Designing a minibinder for a LytTR family transcriptional regulator

Target, from a Bacteroidota LytTR family transcriptional regulator: MIHISRSLPLPRPELVIRLESDASYTNIYYKNQPRPVLMSRTLLHFQRGLPSFWRVSKSALVNPAYVVGIVREDKKYYVRMTDDTLVLIARRRQEETLAALKAISQSD

Starting binder, 88 residues: MSKEKVEELLKEFDELAKEAKKEGKLKGDEYVAALPQGPGGIYLEVNDKEIAKKLMDVVLKIREEAAKDKKLMEEAVKALKKIIKKYQ

In silico complex, binder last:
Amino acid sequence: MIHISRSLPLPRPELVIRLESDASYTNIYYKNQPRPVLMSRTLLHFQRGLPSFWRVSKSALVNPAYVVGIVREDKKYYVRMTDDTLVLIARRRQEETLAALKAISQSD
Amino acid sequence: MSKEKVEELLKEFDELAKEAKKEGKLKGDEYVAALPQGPGGIYLEVNDKEIAKKLMDVVLKIREEAAKDKKLMEEAVKALKKIIKKYQ
């Protein structure tokens, strides 16, 4: 079975590192799993069910719990994930992504 | 155990941050954050790619070492925030 349930966005969202659009499918990368889980839903579907995740580009949704930082390379910005993946931040999403990082980091 | 290792890593972070401050590198558009599960993380601006990477690597090691001990993780985040405040 390729779904977990009609009403659930995905299983164990606390273990999801990031999601990546792949044509009409979405790759879901789980902590400690070498292969992504493929689901026949759009990235937008998952975004609606995962309000705390950051939409950093048209093709990428990241879990801030697994973010280590933001790095700059040649005028491009990337989110560095705990598994060393660098996820490109779309230009128009750079300011909001940085603001999201600062807001979480300033909580006491 | 894990507490001693976290203390070593915190000292390493402090030393890296201290050296970066002395060299005028704690500013700019390279960023370091530690976002443990739950509210509260760290924020530090760094304008040197190599130093930013080293700081992020130390933070990642702290997160890995304290992952199974909620109290230790909370203490580590508070210690990181204190170190960062000291150099800003």

The site centers on a target strand running from Val68 to Glu73, flanked by Arg80 and Thr82 on one side and by the helix bearing Leu98, Leu101 and Ile104 on the other. The binder's first strand pairs with the target strand, while its second helix lies over Val68, Val71 and Arg80. All structures here are computed, and every effect on binding is a prediction drawn from them, not a measurement. Each trial mutates the parent, meaning the best binder so far.

1. Together, A33Q, L35E and M56Y are predicted to destabilize the complex. On the binder's first strand, Gln33 keeps the backbone hydrogen bond to target Val68 but loses alanine's contact with Leu101. Loop residue Leu35 rests on the target's Val67, Leu101 and Ile104, whereas Glu35 finds no steady partner, and Tyr56 in the second helix gives up methionine's contact with target Val71. The binder shifts, trading a salt bridge to target Glu73 for a new one to Arg80. Lost hydrophobic packing is a plausible cause, though no one mutation can be blamed.

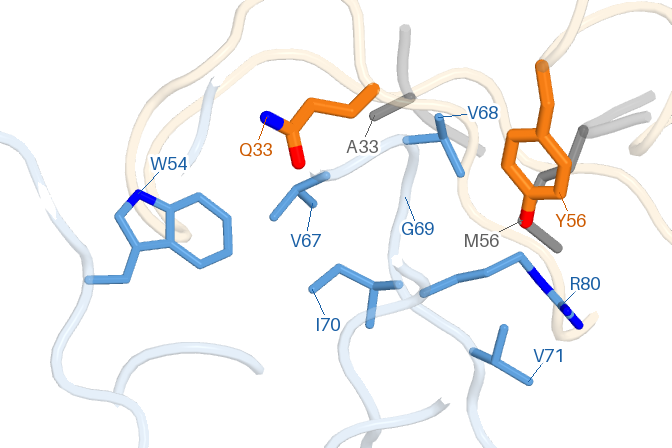
M56Y and A33Q near target Val68, Val71 and Arg80, with old side chains gray, new ones orange and target residues blue. Throughout, dashed lines are the polar contacts of just the one model drawn; the text counts only contacts that most of the models share.

2. With G40Q, K53E and K81N, the predicted hold on the target is neither firmer nor looser than the parent's. Loop position 40 only grazes the target with either residue. Glu53, in the second helix, removes a positive charge near target Arg80 but forms no salt bridge. Asn81, in the third helix, loses lysine's hydrogen bond to target Ser107 and salt bridge to Asp108. The effects may be small or may cancel, and the parent is kept.

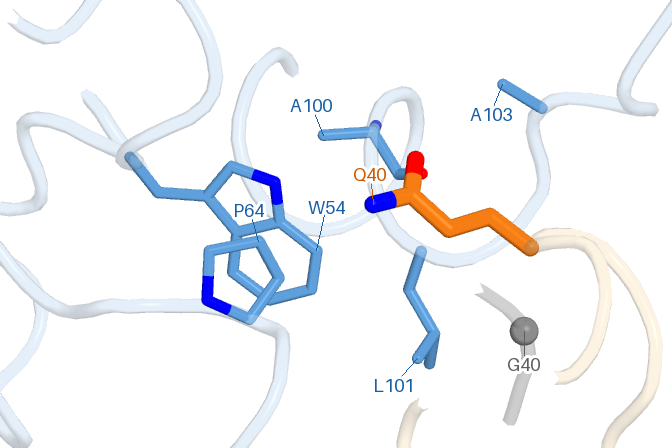
G40Q near target Ala100, Leu101 and Ala103, with the old binder superimposed on the new pose.

3. V32A produces weaker predicted binding. In the first strand, Val32 only brushes target Val68, and alanine is similarly marginal against Val68, Gly69 and Ile70. These contacts do not explain the loss. Valine favors strand conformations more than alanine does, so it may help shape the edge that pairs with the target.

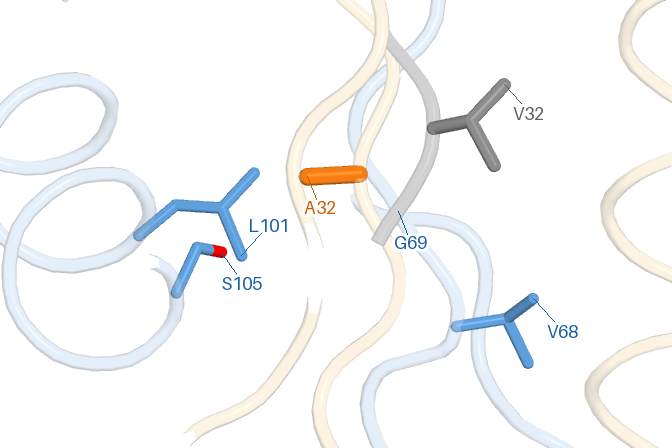
V32A with target Val68, Gly69, Leu101 and Ser105.

4. Comparing M56F with the parent, the predicted advantage goes to the parent. Met56 lies across the target's Val68, Val71 and Arg80. Phenylalanine, like tyrosine earlier, keeps Val68 and Arg80 but misses Val71, and the salt bridge from binder Asp57 to Arg80 also disappears. A flexible, unbranched chain seems to fit this surface better than a rigid ring.

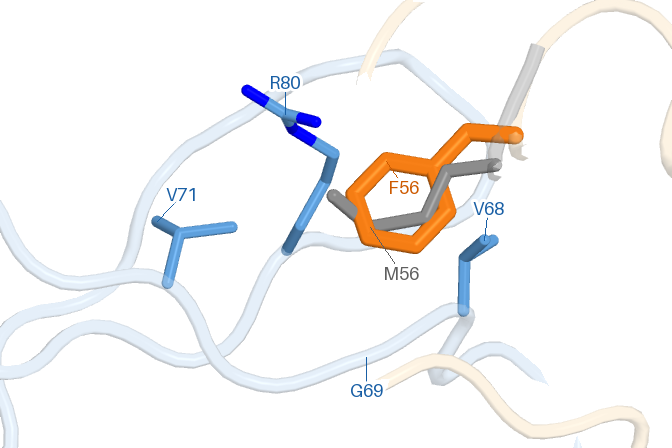
M56F with target Val68, Val71 and Arg80.

5. A34V increases predicted affinity relative to the parent. Ala34, in the first strand, scarcely reaches target Val68, whereas valine packs against Leu101 on the target helix. The gain probably comes from this added hydrophobic contact, perhaps helped by valine's preference for strands. The A34V variant becomes the parent.

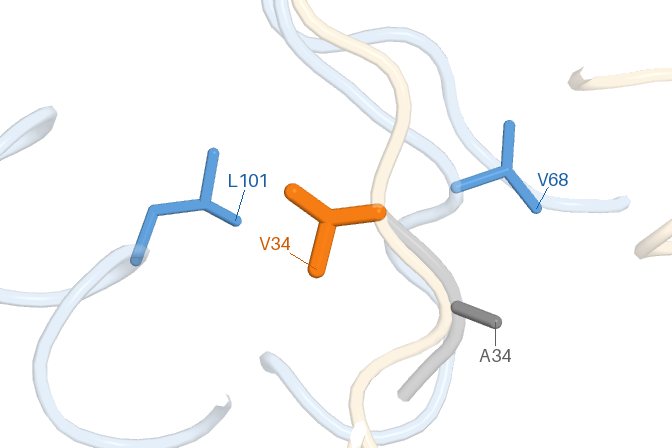
A34V with target Val68 and Leu101.

6. After E30G, A33W and P39T, predicted binding deteriorates sharply. In the parent, Glu30 lies against target Arg72, while Ala33 and the loop residue Pro39 make only glancing contacts. The variant cannot be placed reliably on the target, so there are no new contacts to interpret. Glycine removes a contacting side chain and tryptophan adds much bulk to the same strand, but their effects cannot be separated here.

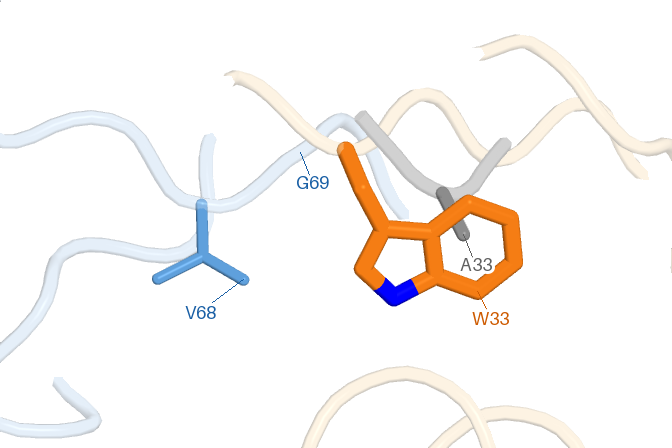
A33W with target Val68 and Gly69.

7. A33W alone is predicted to destabilize the complex severely. Alanine lightly touches target Val68, and the much larger tryptophan still only skims Val68 and Ile70. The ring gains no real packing and may hinder the close approach of the paired strands. This mutation could by itself account for much of the preceding loss.

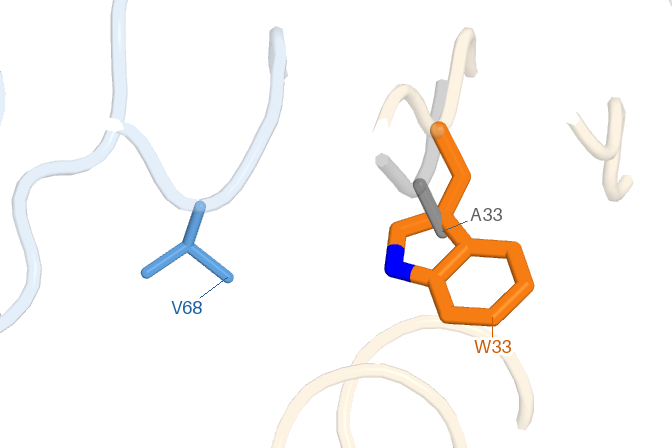
A33W beside target Val68.

8. The variant carrying E30F, D57E and R63K has a far looser predicted hold than the parent. Phe30 retains contact with target Arg72 and adds Val71, but lacks the negative charge that complements arginine. In the second helix, Lys63 preserves the hydrogen bond to the backbone of target Ala65, while Glu57 loses aspartate's salt bridge to Arg80. Weaker pairing with the two target arginines may be responsible, although neither change is isolated.

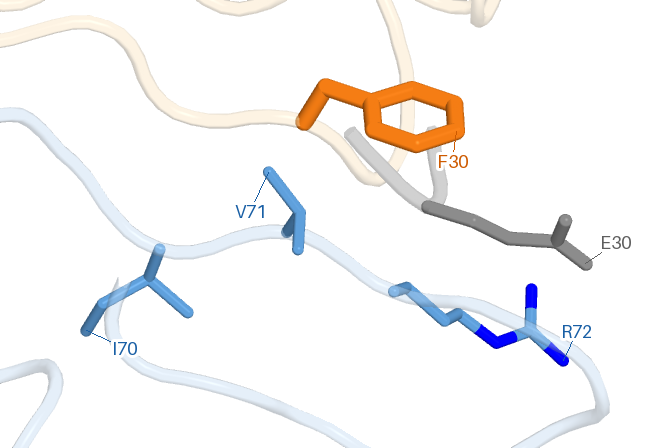
E30F near target Ile70, Val71 and Arg72, with the old binder superimposed on the new pose.

9. Combining E30A, Y31L and M56I produces much weaker predicted binding. The mutations shorten the side chain resting on target Arg72, remove a ring near Ile70, and put a branched residue where methionine spans Val68, Val71 and Arg80. No dependable arrangement of the complex emerges. With both the first strand and the second helix altered, the loss cannot be assigned to either.

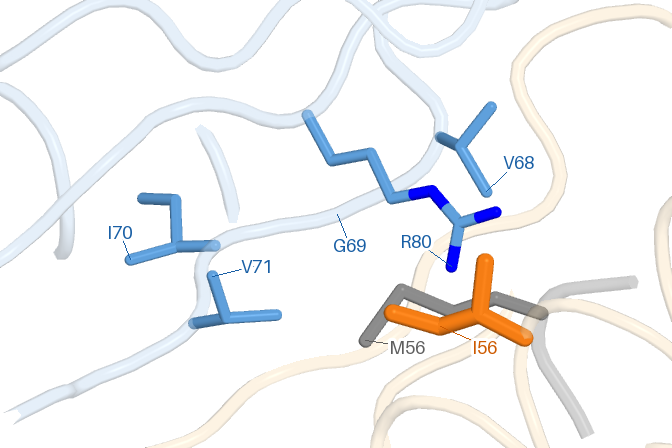
M56I with target Val68, Val71 and Arg80.

10. Between K53E and the parent, the prediction favors the parent. Lys53 sits close to target Arg80, so reversing its charge might be expected to help. Yet Glu53 barely reaches the arginine and, as in trial 2, forms no salt bridge. The contacts leave the loss unexplained, but they show that removing an apparent repulsion need not create a useful attraction.

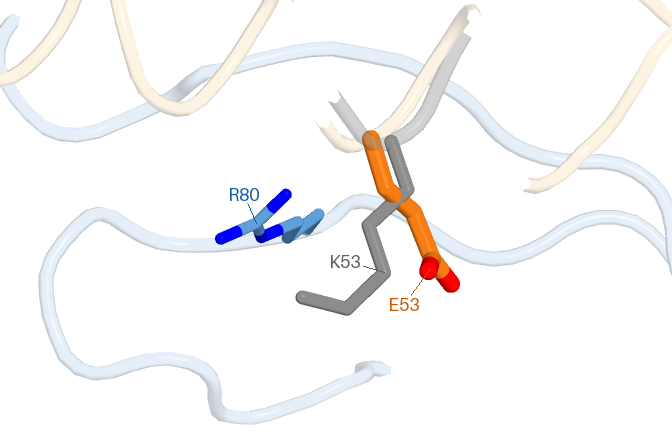
K53E beside target Arg80.

11. With V32Q, G41S and E45Y, predicted affinity falls far below the parent's. All the original residues are at the margin of contact: Val32 near target Ile70 and Leu98, loop residue Gly41 near Ile104 and Ser105, and Glu45 of the second strand near Lys102. The variant has no well-defined position on the target. Losing a strand-favoring valine or a flexible glycine could disturb the binder's shape, but the cause is unresolved.

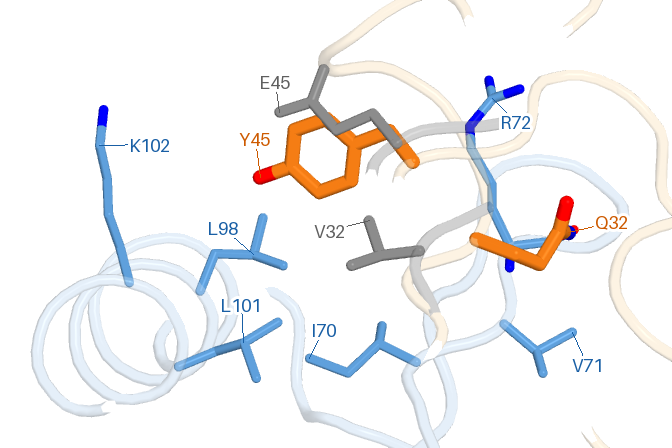
V32Q and E45Y with target Ile70, Leu98, Leu101 and Lys102.

12. Following V32F, V34Y and P39Y, predicted binding deteriorates. Phe32 goes from valine's slight contact to packing against the target's Ile70, Leu98 and Leu101, with a backbone hydrogen bond to Ile70. Tyr34 extends beyond Leu101 to Val67, Val68, Ile104 and Ser105, and hydrogen-bonds to the backbones of Pro64 and Val68. Tyr39 has no steady partner. The richer contacts do not account for the result. Positions 32 and 34 now make the backbone bonds that 31 and 33 make in the starting binder, suggesting that the strand has slipped by one residue.

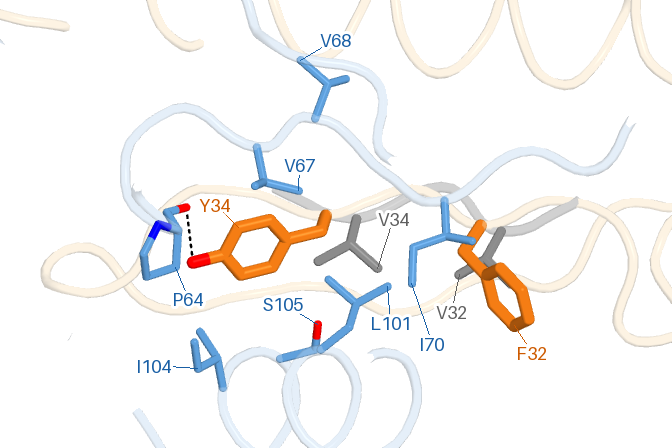
V34Y and V32F with target Val67, Val68, Ile70, Leu101 and Ile104.

13. A33S, G41I and E45L together are predicted to destabilize the complex greatly. Serine adds a hydroxyl near target Val68, isoleucine puts a branched side chain in the loop beside Ile104 and Ser105, and leucine removes a negative charge near Lys102. The complex is too uncertain for its contacts to be read. Gly41 and Glu45 are both replaced in trial 11 as well, so either may matter more than its light contact implies.

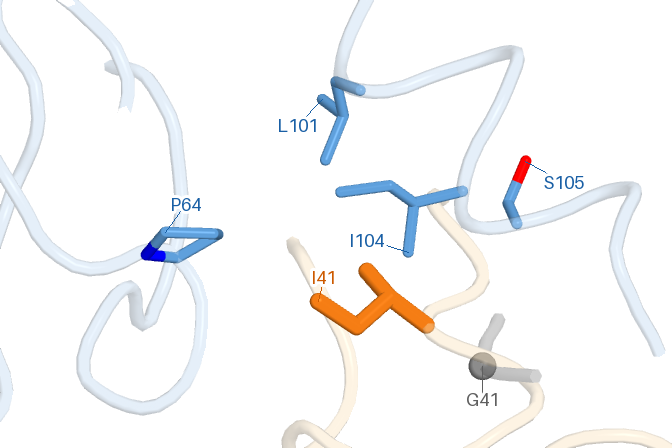
G41I with target Leu101, Ile104 and Ser105.

14. Y43N leaves the predicted hold on the target far looser than the parent's. Tyr43 projects from the second strand onto the target's Lys102 and Ser105, whereas asparagine only grazes them and Leu101. A new salt bridge from binder Glu45 to Lys102 does not make up the difference. The broad ring probably covers the target helix in a way that a short polar side chain cannot.

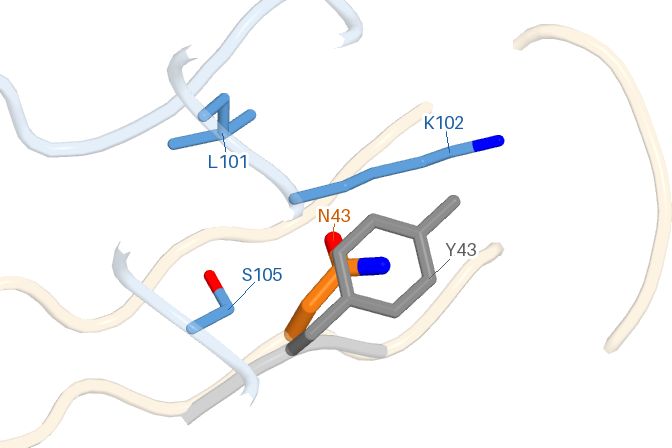
Y43N with target Leu101, Lys102 and Ser105.

15. The combination of Y43R, E45M and K81E produces much weaker predicted binding. Near target Lys102, it swaps the packed ring for a positive charge and removes a negative one. It also reverses the charge of Lys81, the parent's salt-bridge partner for target Asp108. No reliable binding geometry is found. Losing Tyr43 is costly on its own in trial 14, and charge repulsion may add to that here.

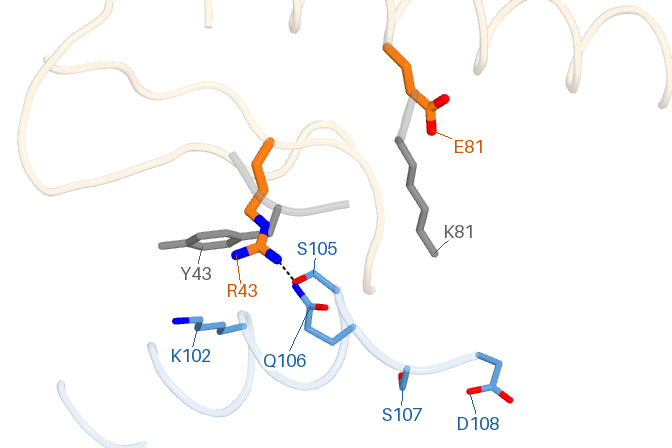
Y43R and K81E with target Lys102, Ser105 and Asp108.

16. Set against E30D, the parent has a large predicted advantage. Aspartate keeps the charge and forms a salt bridge with target Arg72, but no longer lies against it as glutamate does. Every variant replacing Glu30 fares far worse, and this one isolates the position. Charge alone evidently does not suffice, and glutamate's length may matter too.

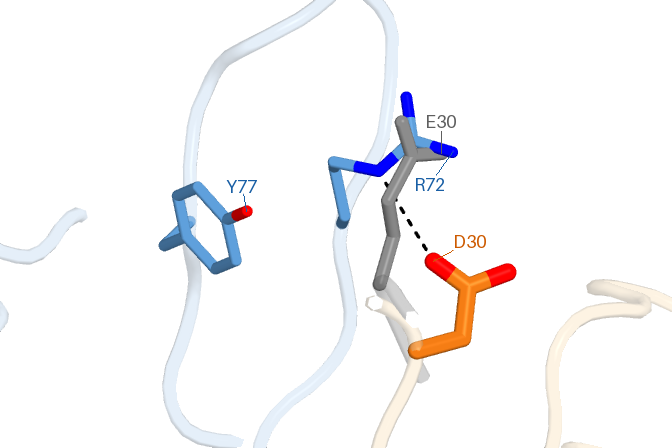
E30D with target Arg72 and Tyr77.

17. With Q37E, P39Q and I42R, predicted affinity rises far above the parent's. Ile42, in the second strand, only brushes target Ser105, whereas Arg42 packs against Gln106 and forms a salt bridge with Asp108. In the loop, Glu37 gains faint contact with target Glu14 and Ala65, and Gln39 grazes Ile104 instead of the chain's last residues. Elsewhere, binder Gly41 makes a backbone hydrogen bond with Ile104, Leu35 reaches Trp54, and Asp29 hydrogen-bonds to Tyr77. Arg42 has the clearest new interactions, but the gain belongs to the mutations as a set, and all are carried forward.

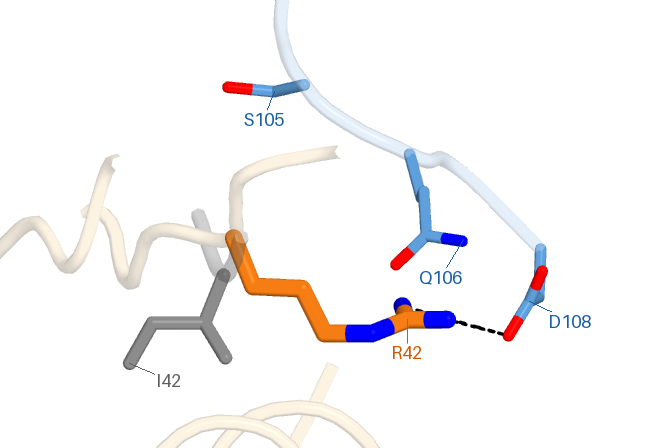
I42R with target Ser105, Gln106 and Asp108.

The best design overall carries A34V, Q37E, P39Q and I42R. Its interface is modeled with confidence, and it is predicted to bind far better than the starting binder.

Final binder: MSKEKVEELLKEFDELAKEAKKEGKLKGDEYVAVLPEGQGGRYLEVNDKEIAKKLMDVVLKIREEAAKDKKLMEEAVKALKKIIKKYQ

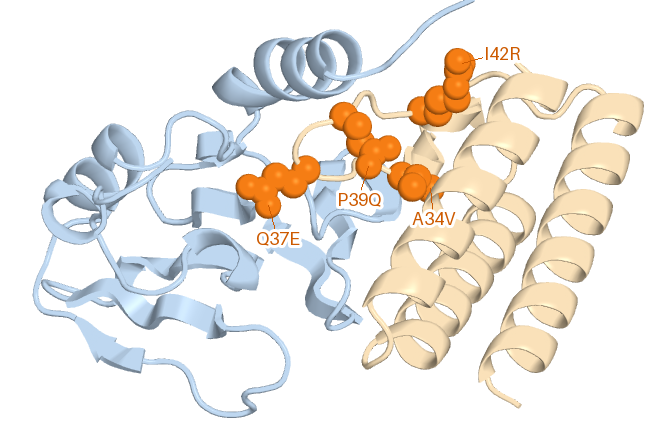
The final complex, with the target pale blue, the binder pale orange and side chains that differ from the start shown as orange spheres.

For this target, the predictions favor a binder strand whose Tyr31 and Ala33 pair through their backbones with target Ile70 and Val68. That strand does best with glutamate at 30 against Arg72, valine at 32, a small residue at 33 and valine at 34. Leu35 supplies hydrophobic packing on the target's Trp54, Pro64, Val67 and Ile104. Along the target's final helix and tail, the favored arrangement is glycine at 41 for a close backbone approach, an aromatic ring at 43 over Leu101, Lys102 and Ser105, and arginine at 42 toward Asp108, introduced together with Glu37 and Gln39.

On the binder's second helix, the predictions favor flexible methionine at 56 across target Val68 and Val71, with Leu60 against Val68 and Thr82. Salt bridges border this patch, joining binder Asp29, Lys49 and Asp57 to target Arg72, Glu73 and Arg80, respectively. The changes to avoid, on this computed evidence, are bulk at 33, a ring at 56, shorter side chains at 30, 32 or 43, and charge reversal at 53 on its own.